# Reading a minibinder's interface with uracil phosphoribosyltransferase

A histidine sits on a strand of our target, offering a ring that can both pack against a neighbour and form a hydrogen bond. Around it lie leucines, phenylalanines and several charged side chains. The protein is uracil phosphoribosyltransferase from Verrucomicrobiota, and we approach it with a 68-residue minibinder. Every structure and outcome here is computed, and none has been measured.

Here is the target: MTTPNLKIIEHPLVAAKLSILRAKTTAPEEFRRNMQEIAMLLLCEAAHAWTTTPIELETPLKKCEGQILARPIVFVPILRAGLGMLEGMLRVLPEASVGHIGLYRDEETLRPVSYFCRLPVNLSEAQVVLVDPMLATGYSAREAASMLKARGAKRIQFICLVACPPGIEQLHSVHPDVTIVTAAIDPELNKFGFIVPGLGDAGDRYFGTG

And here is the starting binder: GIYYVSRDEFAAYLQKAFGNAENLLRIFPVKPDDKEAVLTDDDLELAEIYAEDYGAEDEFEEFMKLVQ

Co-folded model of the target and the binder:
């Protein structure tokens, strides 16, 4: 599946780490470490769309021109599973501002229910990176993107590990301008709304509560 | 409400509970030069959510004894 605002990352390190995350035998510490690492790699891939501006700097040997990011970067994990990816992204870009959106899925309706939202100011000037390991039914990502736009966000990328066509369609039906960056597309959702083959419950596997 | 705790005590809690005091201090907007964290109700709610997600509820309870 290819659309203008969908980017599937085909990188050998991403593929290898995703396989570790998929494997049911992966121990919790290894799962946590690889979640953080794959998030760093996916962030780098998403950043190809970002711009820089020149600055003057001086090396120990000579003055030269360097580059800085042109816009403030804001990471917004969808709680709780997005926190594992956030930890990885902050290793690359610790100066980024961080928002938090807490949503859980009503098990009967599969619709999101908001329980927390705290976002930085000046989202209109920022490149916003919305983060959740899974884009399954798409309702959580859609709701989070709507909450961000209501607060002035103009440039939103959504980064996930695994997406499913129904989730992509759901997000883009309301937010066609949001770029999706993912490590893989899996073919289906099961009757409980989980991506198959997927990787299980990313939150439970990351935090060791499963 | 508005709540206060020393930067050092907050950093110690964040390090003990989550292993990442530096990044988390910026998230609970404690400036580098501040000697004291000034926390809102939303900040405390976020800290509690983090504690629940990381299984650090005991550490959070002890931290709350230091908050004024």
């Amino acid at each position: 599946m290819t659309t203008p605002n969908l980017k599937i990352i085909e990188h050998p390190l991403v593929a290898a780490k995703l396989s570790i995350l998929r494997a049911k035998t992966t121990a919790p510490e290894e799962f946590r470490r690889n979640m953080q690492e794959i998030a760093m790699l996916l962030l780098c891939e998403a950043a190809h769309a970002w711009t820089t501006t020149p600055i003057e700097l001086e090396t120990p040997l000579k003055k030269c021109e360097g580059q800085i990011l042109a816009r403030p970067i804001v990471f917004v994990p969808i709680l709780r599973a997005g926190l594992g990816m956030l930890e990885g992204m902050l290793r690359v870009l610790p100066e980024a501002s961080v928002g938090h959106i807490g949503l859980y899925r009503d098990e009967e309706t599969l619709r999101p229910v908001s329980y927390f939202c705290r976002l930085p100011v000046n989202l209109s000037e920022a490149q916003v990176v919305l983060v959740d390991p899974m884009l399954a039914t798409g309702y959580s990502a859609r709701e989070a993107a709507s909450m961000l736009k209501a607060r002035g966000a103009k440039r939103i990328q959504f980064i996930c590990l695994v997406a499913c066509p129904p989730g992509i369609e759901q997000l883009h039906s309301v937010h066609p301008d949001v770029t999706i960056v993912t490590a893989a597309i899996d073919p289906e959702l099961n009757k409980f709304g989980f991506i198959v083959p997927g990787l299980g419950d990313a939150g439970d596997r990351y935090f060791g509560t499963g | 409400g508005i709540y206060y705790v020393s930067r050092d005590e907050f950093a110690a809690y964040l390090q003990k509970a989550f292993g990442n005091a530096e990044n988390l201090l910026r998230i609970f907007p404690v400036k580098p030069d501040d000697k004291e964290a000034v926390l809102t109700d939303d900040d405390l709610e976020l800290a509690e959510i983090y504690a629940e997600d990381y299984g650090a509820e005991d550490e959070f309870e002890e931290f709350m004894k230091l908050v004024q």

The binder's second helix meets target L90, P94, V98 and R118. Its third helix runs from target R118 and F116, past that histidine, H100, to R80, L83, E87 and F207. Each design is made from the best one so far, which we call the reference, and is compared with it.

## Along the contact helices

We begin in the third helix, with L to K at position 46 and Y to W at position 54. Binder L46 rests on target H100 and F116, while binder Y54 lies against target E87 and F207 and hydrogen-bonds to the glutamate. Predicted binding is far worse than for the reference. No reliable pose emerges. A charge in a packed site or an oversized ring could each be responsible.

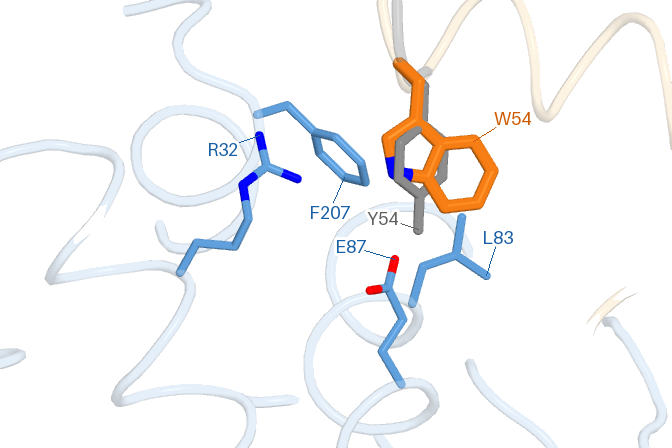
Y to W at position 54 is overlaid on the earlier pose near target E87 and F207, with the old side chain gray, the new one orange and target residues blue. These views use one predicted model apiece and draw its polar contacts as dashes; a bond that most other predictions lack is treated as absent in the text.

Next come R to K at position 26, K to D at 31, K to E at 35 and D to E at 53. Binder R26, in the second helix, touches target P94 and hydrogen-bonds to its backbone. The two loop lysines have no steady contact, and binder D53 meets target R80, L83 and F207. We would expect this design to bind more weakly than the reference. Binder K26 keeps the hydrogen bond but loses the packing. Binder E53 gains a salt bridge to target R80, and binder I27 reaches target H100, so added contacts need not mean a better design.

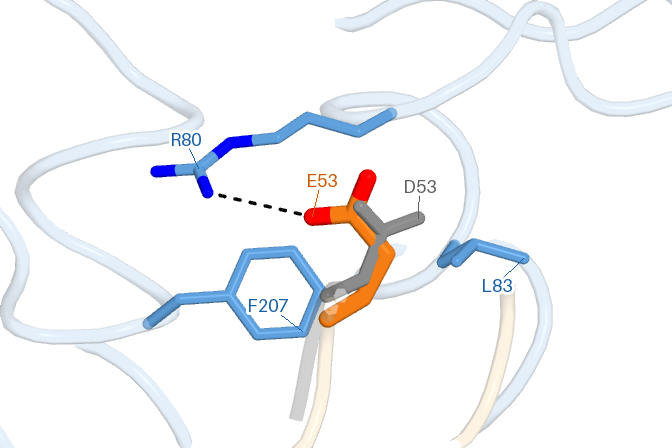
D to E at position 53, with target R80, L83 and F207.

Now take D to Q at position 42 and Y to W at position 50, both in the third helix. Binder D42 only grazes target F116 and R118, whereas binder Y50 nestles against target L83 and H100 and hydrogen-bonds to the histidine. If tested, this design should come out far behind the reference. Its placement is uncertain. Losing the tyrosine's fit is a plausible cause, though neither mutation is isolated.

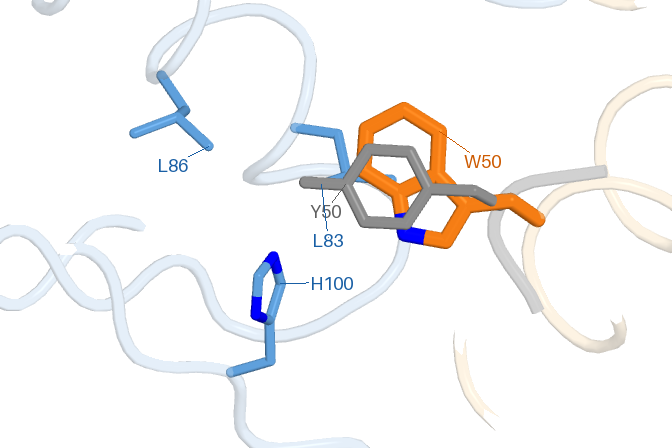
Y to W at position 50, with target L83, L86 and H100.

## Around target R118 and V98

Consider F to E at position 28, in the second helix, with D to R at position 42. Both old residues brush target R118, and the aspartate also brushes target F116. This binder is predicted to stick far less well than the reference, and it has no dependable pose. Perhaps the phenylalanine supports the binder's own fold, or the new arginine repels target R118.

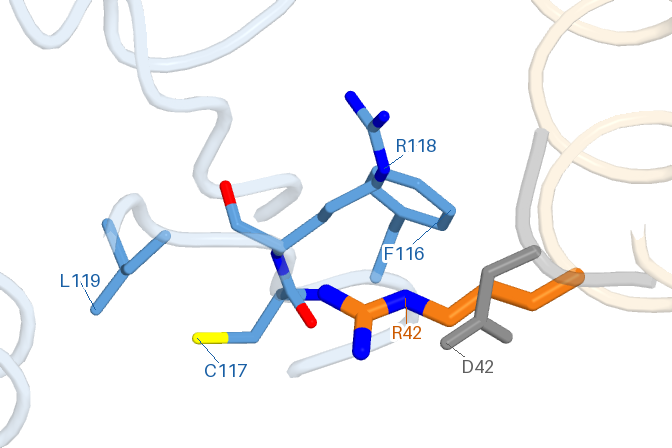
D to R at position 42, overlaid on the earlier pose beside target F116 and R118.

Here is a single mutation, I to F at position 27. The isoleucine sits against target V98, and its backbone hydrogen-bonds to target R118. In the calculations, the design underperforms the reference. Without a trustworthy pose, we can only suspect that a rigid ring fits poorly where a branched aliphatic chain sits.

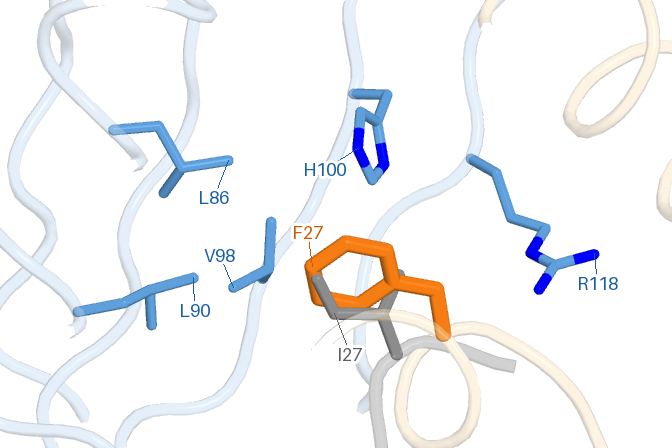
I to F at position 27, with target L90, V98 and R118.

## The face of the third helix

We turn to I to Y at position 49 and Y to L at position 54. The isoleucine contacts target F116, and the tyrosine spans target E87 and F207. In silico, the pair should lower affinity sharply. No convincing complex forms, possibly because of added bulk at one position or a missing hydrogen bond at the other.

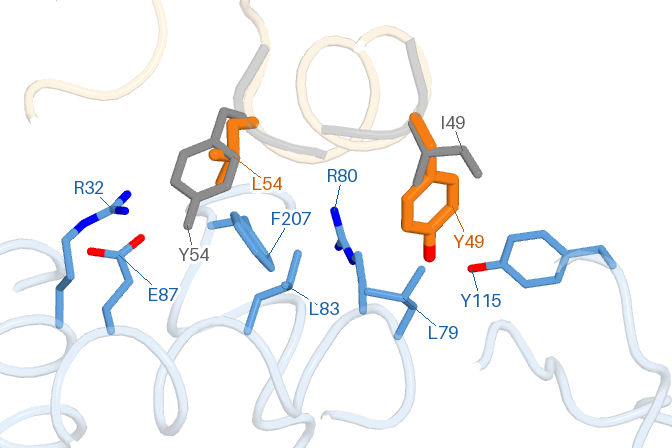
I to Y at position 49 and Y to L at position 54, overlaid on the earlier pose near target L79, E87, Y115 and F207.

Another design pairs A to V at position 11 with Y to F at position 54. The alanine, in the first helix, has no steady target contact, while the tyrosine bonds to target E87. Computed binding is far worse than the reference's, with no settled pose. Phenylalanine keeps the ring but lacks the hydroxyl, which points toward that bond, although the valine could also disturb the fold.

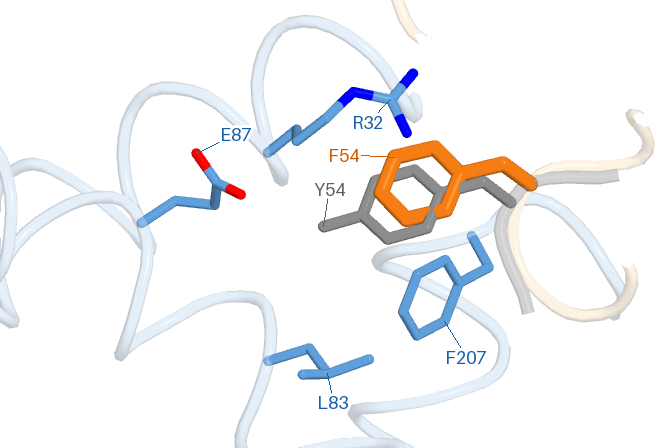
Y to F at position 54, with target L83, E87 and F207.

What about Y to V at position 54 alone, replacing that same partner of target E87 and F207? We would expect much weaker binding than with the reference. The pose is again unresolved, but now the loss belongs to one position. Valine, like leucine, phenylalanine and tryptophan, probably cannot reproduce a ring tipped with a hydroxyl.

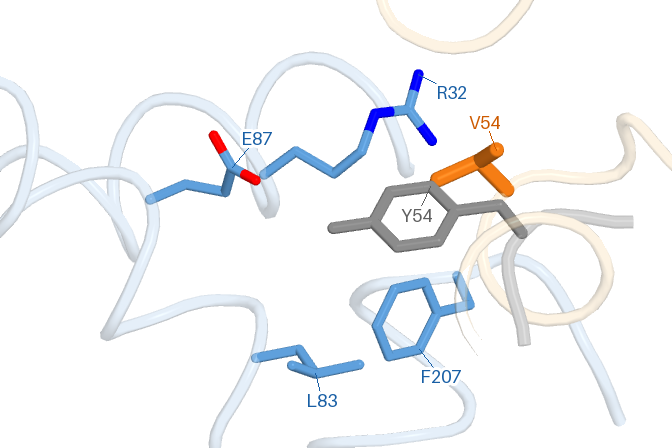
Y to V at position 54, with target R32, L83, E87 and F207.

Back along the helix, L to Y at position 46 replaces the leucine lying against target H100 and F116. In a test, this design should trail the reference by a long way. There is no reliable pose to inspect, but the space may be too tight for an aromatic ring.

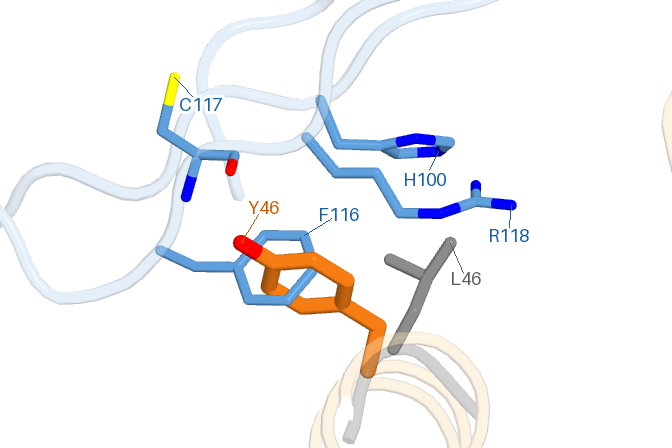
L to Y at position 46, overlaid on the earlier pose near target H100 and F116.

Now combine D to Y at position 43, L to E at 46, I to Y at 49 and Y to W at 50. Binder D43 forms a salt bridge with target R118, and the others together cover target L83, H100 and F116. This binder is predicted to hold on far more poorly than the reference. It cannot be placed with confidence, plausibly because charge pairing and nonpolar packing are disrupted together.

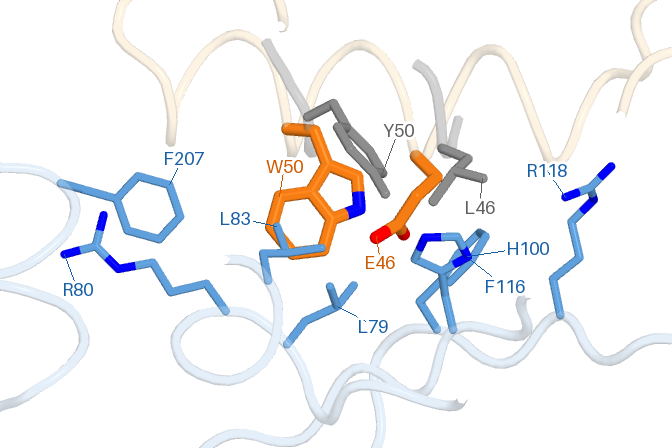
L to E at position 46 and Y to W at position 50, overlaid on the earlier pose near target L83, H100 and F116.

## The second helix and its adjoining loop

Just past the second helix, P to E at position 29 changes a loop residue that skims target R118. The modelled design outperforms the reference, and we carry it forward. The glutamate still only skims that arginine, so the contacts do not explain the gain.

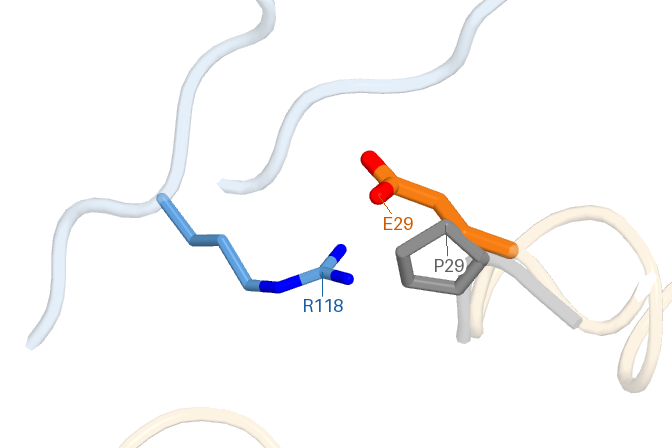
P to E at position 29, with target R118.

R to K at position 26 now returns alone. Recall that the arginine both leans on target P94 and bonds to its backbone. In silico, this mutation should lower affinity. The lysine retains the bond and loses the packing, while elsewhere binder I49 picks up target L79. Arginine's broad, flat end may suit this target loop better.

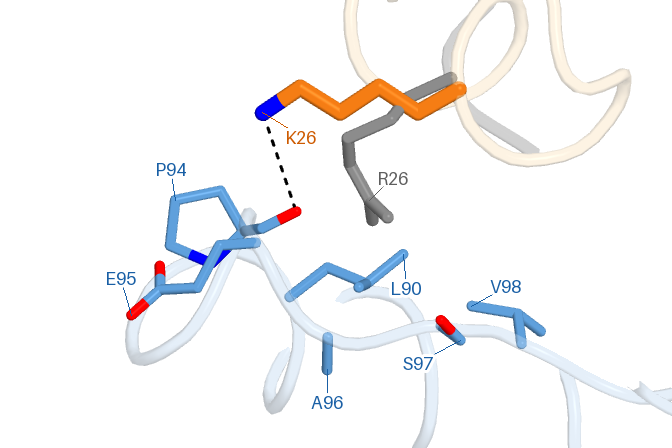
R to K at position 26, with target L90, P94 and V98.

## From target R118 across to R80

Take L to W at position 46 and D to F at position 53. In the current reference, the leucine touches target H100, F116 and R118, and the aspartate touches target R80 and F207. The prediction is far worse than for the reference, and no clear pose appears. Two large rings may crowd the helix away from the target.

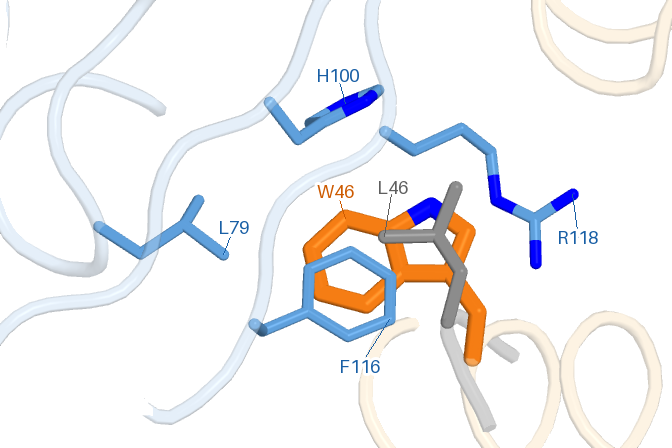
L to W at position 46, with target L79, H100, F116 and R118.

The next design has I to V at position 27, D to E at 43, Y to Q at 50 and D to E at 53. The old side chains meet, respectively, target V98, R118, the L83 and H100 pair, and the R80 and F207 pair. We would expect it to bind far more weakly than the reference. The pose is undetermined. Losing the tyrosine ring may matter, but so may small changes in reach at the other positions.

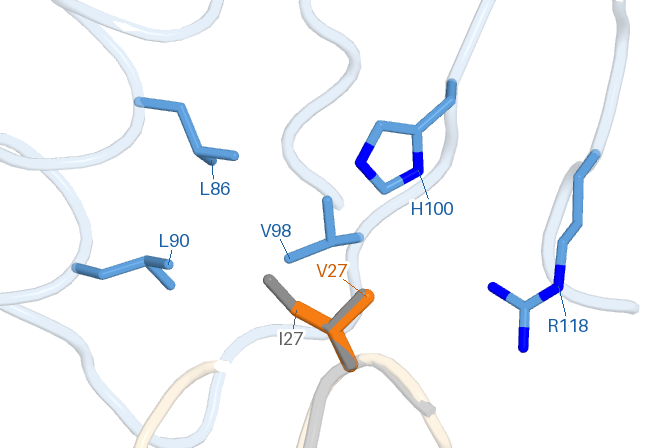
I to V at position 27, overlaid on the earlier pose near target V98 and R118.

Now consider E to K at position 45 and D to A at position 53, both in the third helix. The glutamate lies on target F116, and the aspartate on target R80 and F207. If tested, this design should come out far ahead, and it becomes the reference. Both new residues keep those partners, and binder I49 gains target L79. Removing two acids may lower the cost of shedding water beside aromatic rings, or alanine may let the helix settle better. We cannot divide the credit.

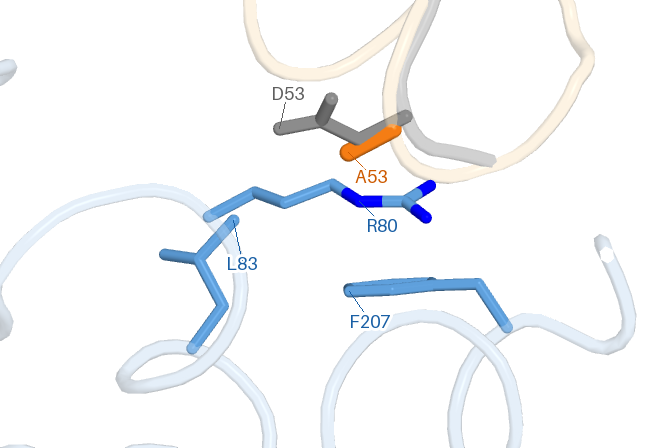
D to A at position 53, with target R80, L83 and F207.

From there we make I to M at position 27, E to G at 29, D to P at 43 and A to S at 53. The isoleucine contacts target V98, the glutamate grazes target R118, the aspartate pairs with that arginine, and the alanine meets target R80 and F207. This binder is predicted to stick far worse than the reference. Although binder M27 adds target H100, binder G29 has no steady contact and P43 offers packing in place of the salt bridge. Binder N23 also loses target L90, and binder L46 loses target R118. A loosened hold around that arginine seems a likely contributor.

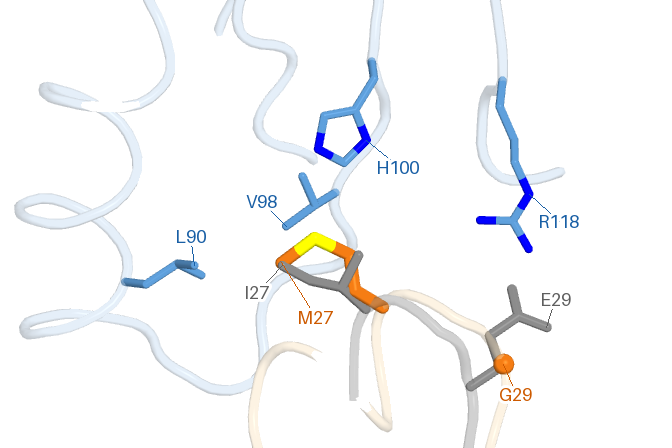
I to M at position 27 and E to G at position 29, with target V98, H100 and R118.

## The rim and the scaffold behind it

S to T at position 6 changes a residue in the binder's first strand with no steady target contact. Computationally, the design about matches the reference, which stays in place. Threonine makes no steady contact either, as we might expect away from the interface.

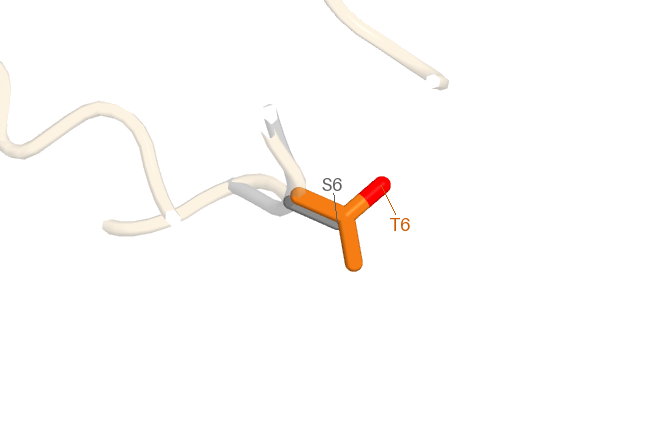
S to T at position 6, with no target residue near enough to draw.

Consider N to D at position 23, E to R at 29, K to G at 31 and D to T at 42. The asparagine, in the second helix, rests on target L90. In the loop, the glutamate brushes target R118 and the lysine has no steady partner. The aspartate grazes target F116, C117 and R118. In silico, this set should raise affinity, and we keep it. Binder D23 still meets target L90, and binder T42 now packs against target F116 and R118. That packing may help, though no mutation is isolated. Binder R29 puts a positive charge near target R118, which cautions against reading the earlier glutamate's gain as simple attraction.

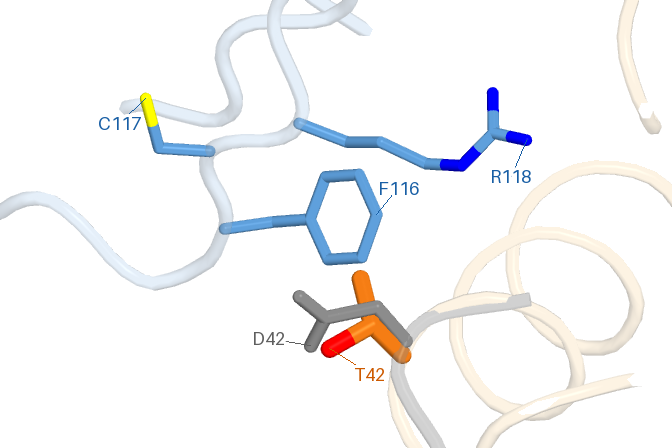
D to T at position 42, with target F116, C117 and R118.

## The interface as a whole

That design is the best overall, with predicted binding far better than at the start. It carries forward binder D23, R29, G31, T42, K45 and A53.

Its sequence is: GIYYVSRDEFAAYLQKAFGNAEDLLRIFRVGPDDKEAVLTDTDLKLAEIYAEAYGAEDEFEEFMKLVQ

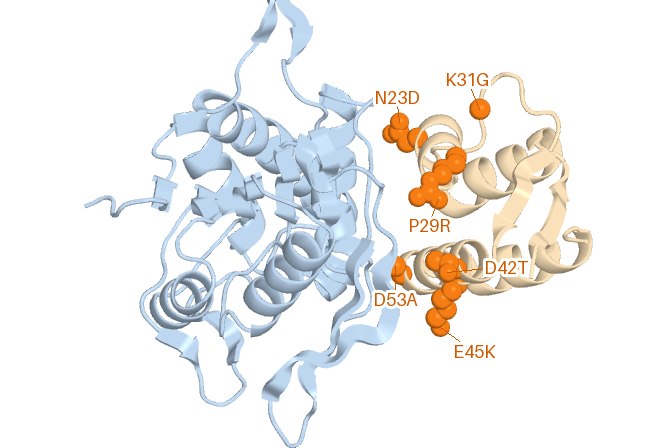
The final complex, with the target pale blue, the binder pale orange and side chains that differ from the start as orange spheres.

So what does this target want? Along the third helix, the predictions favor leucine at binder position 46 against target H100 and F116, and tyrosine at position 54 against target E87 and F207. Single mutations support both. Combined mutations also suggest keeping binder Y50 for target L83 and H100, binder I49 for target F116, and binder D43 for its salt bridge to target R118. On the second helix, the predictions favor arginine at position 26 beside target P94 and isoleucine at position 27 on target V98.

Small, uncharged side chains appear in the favored designs at binder positions 42 and 53, threonine and alanine respectively, though each arrives with other mutations. Loop position 29 accepts either charge. The predictions argue against large rings at binder positions 27 and 46, against replacing either interface tyrosine and, less directly, against putting a charge at position 46.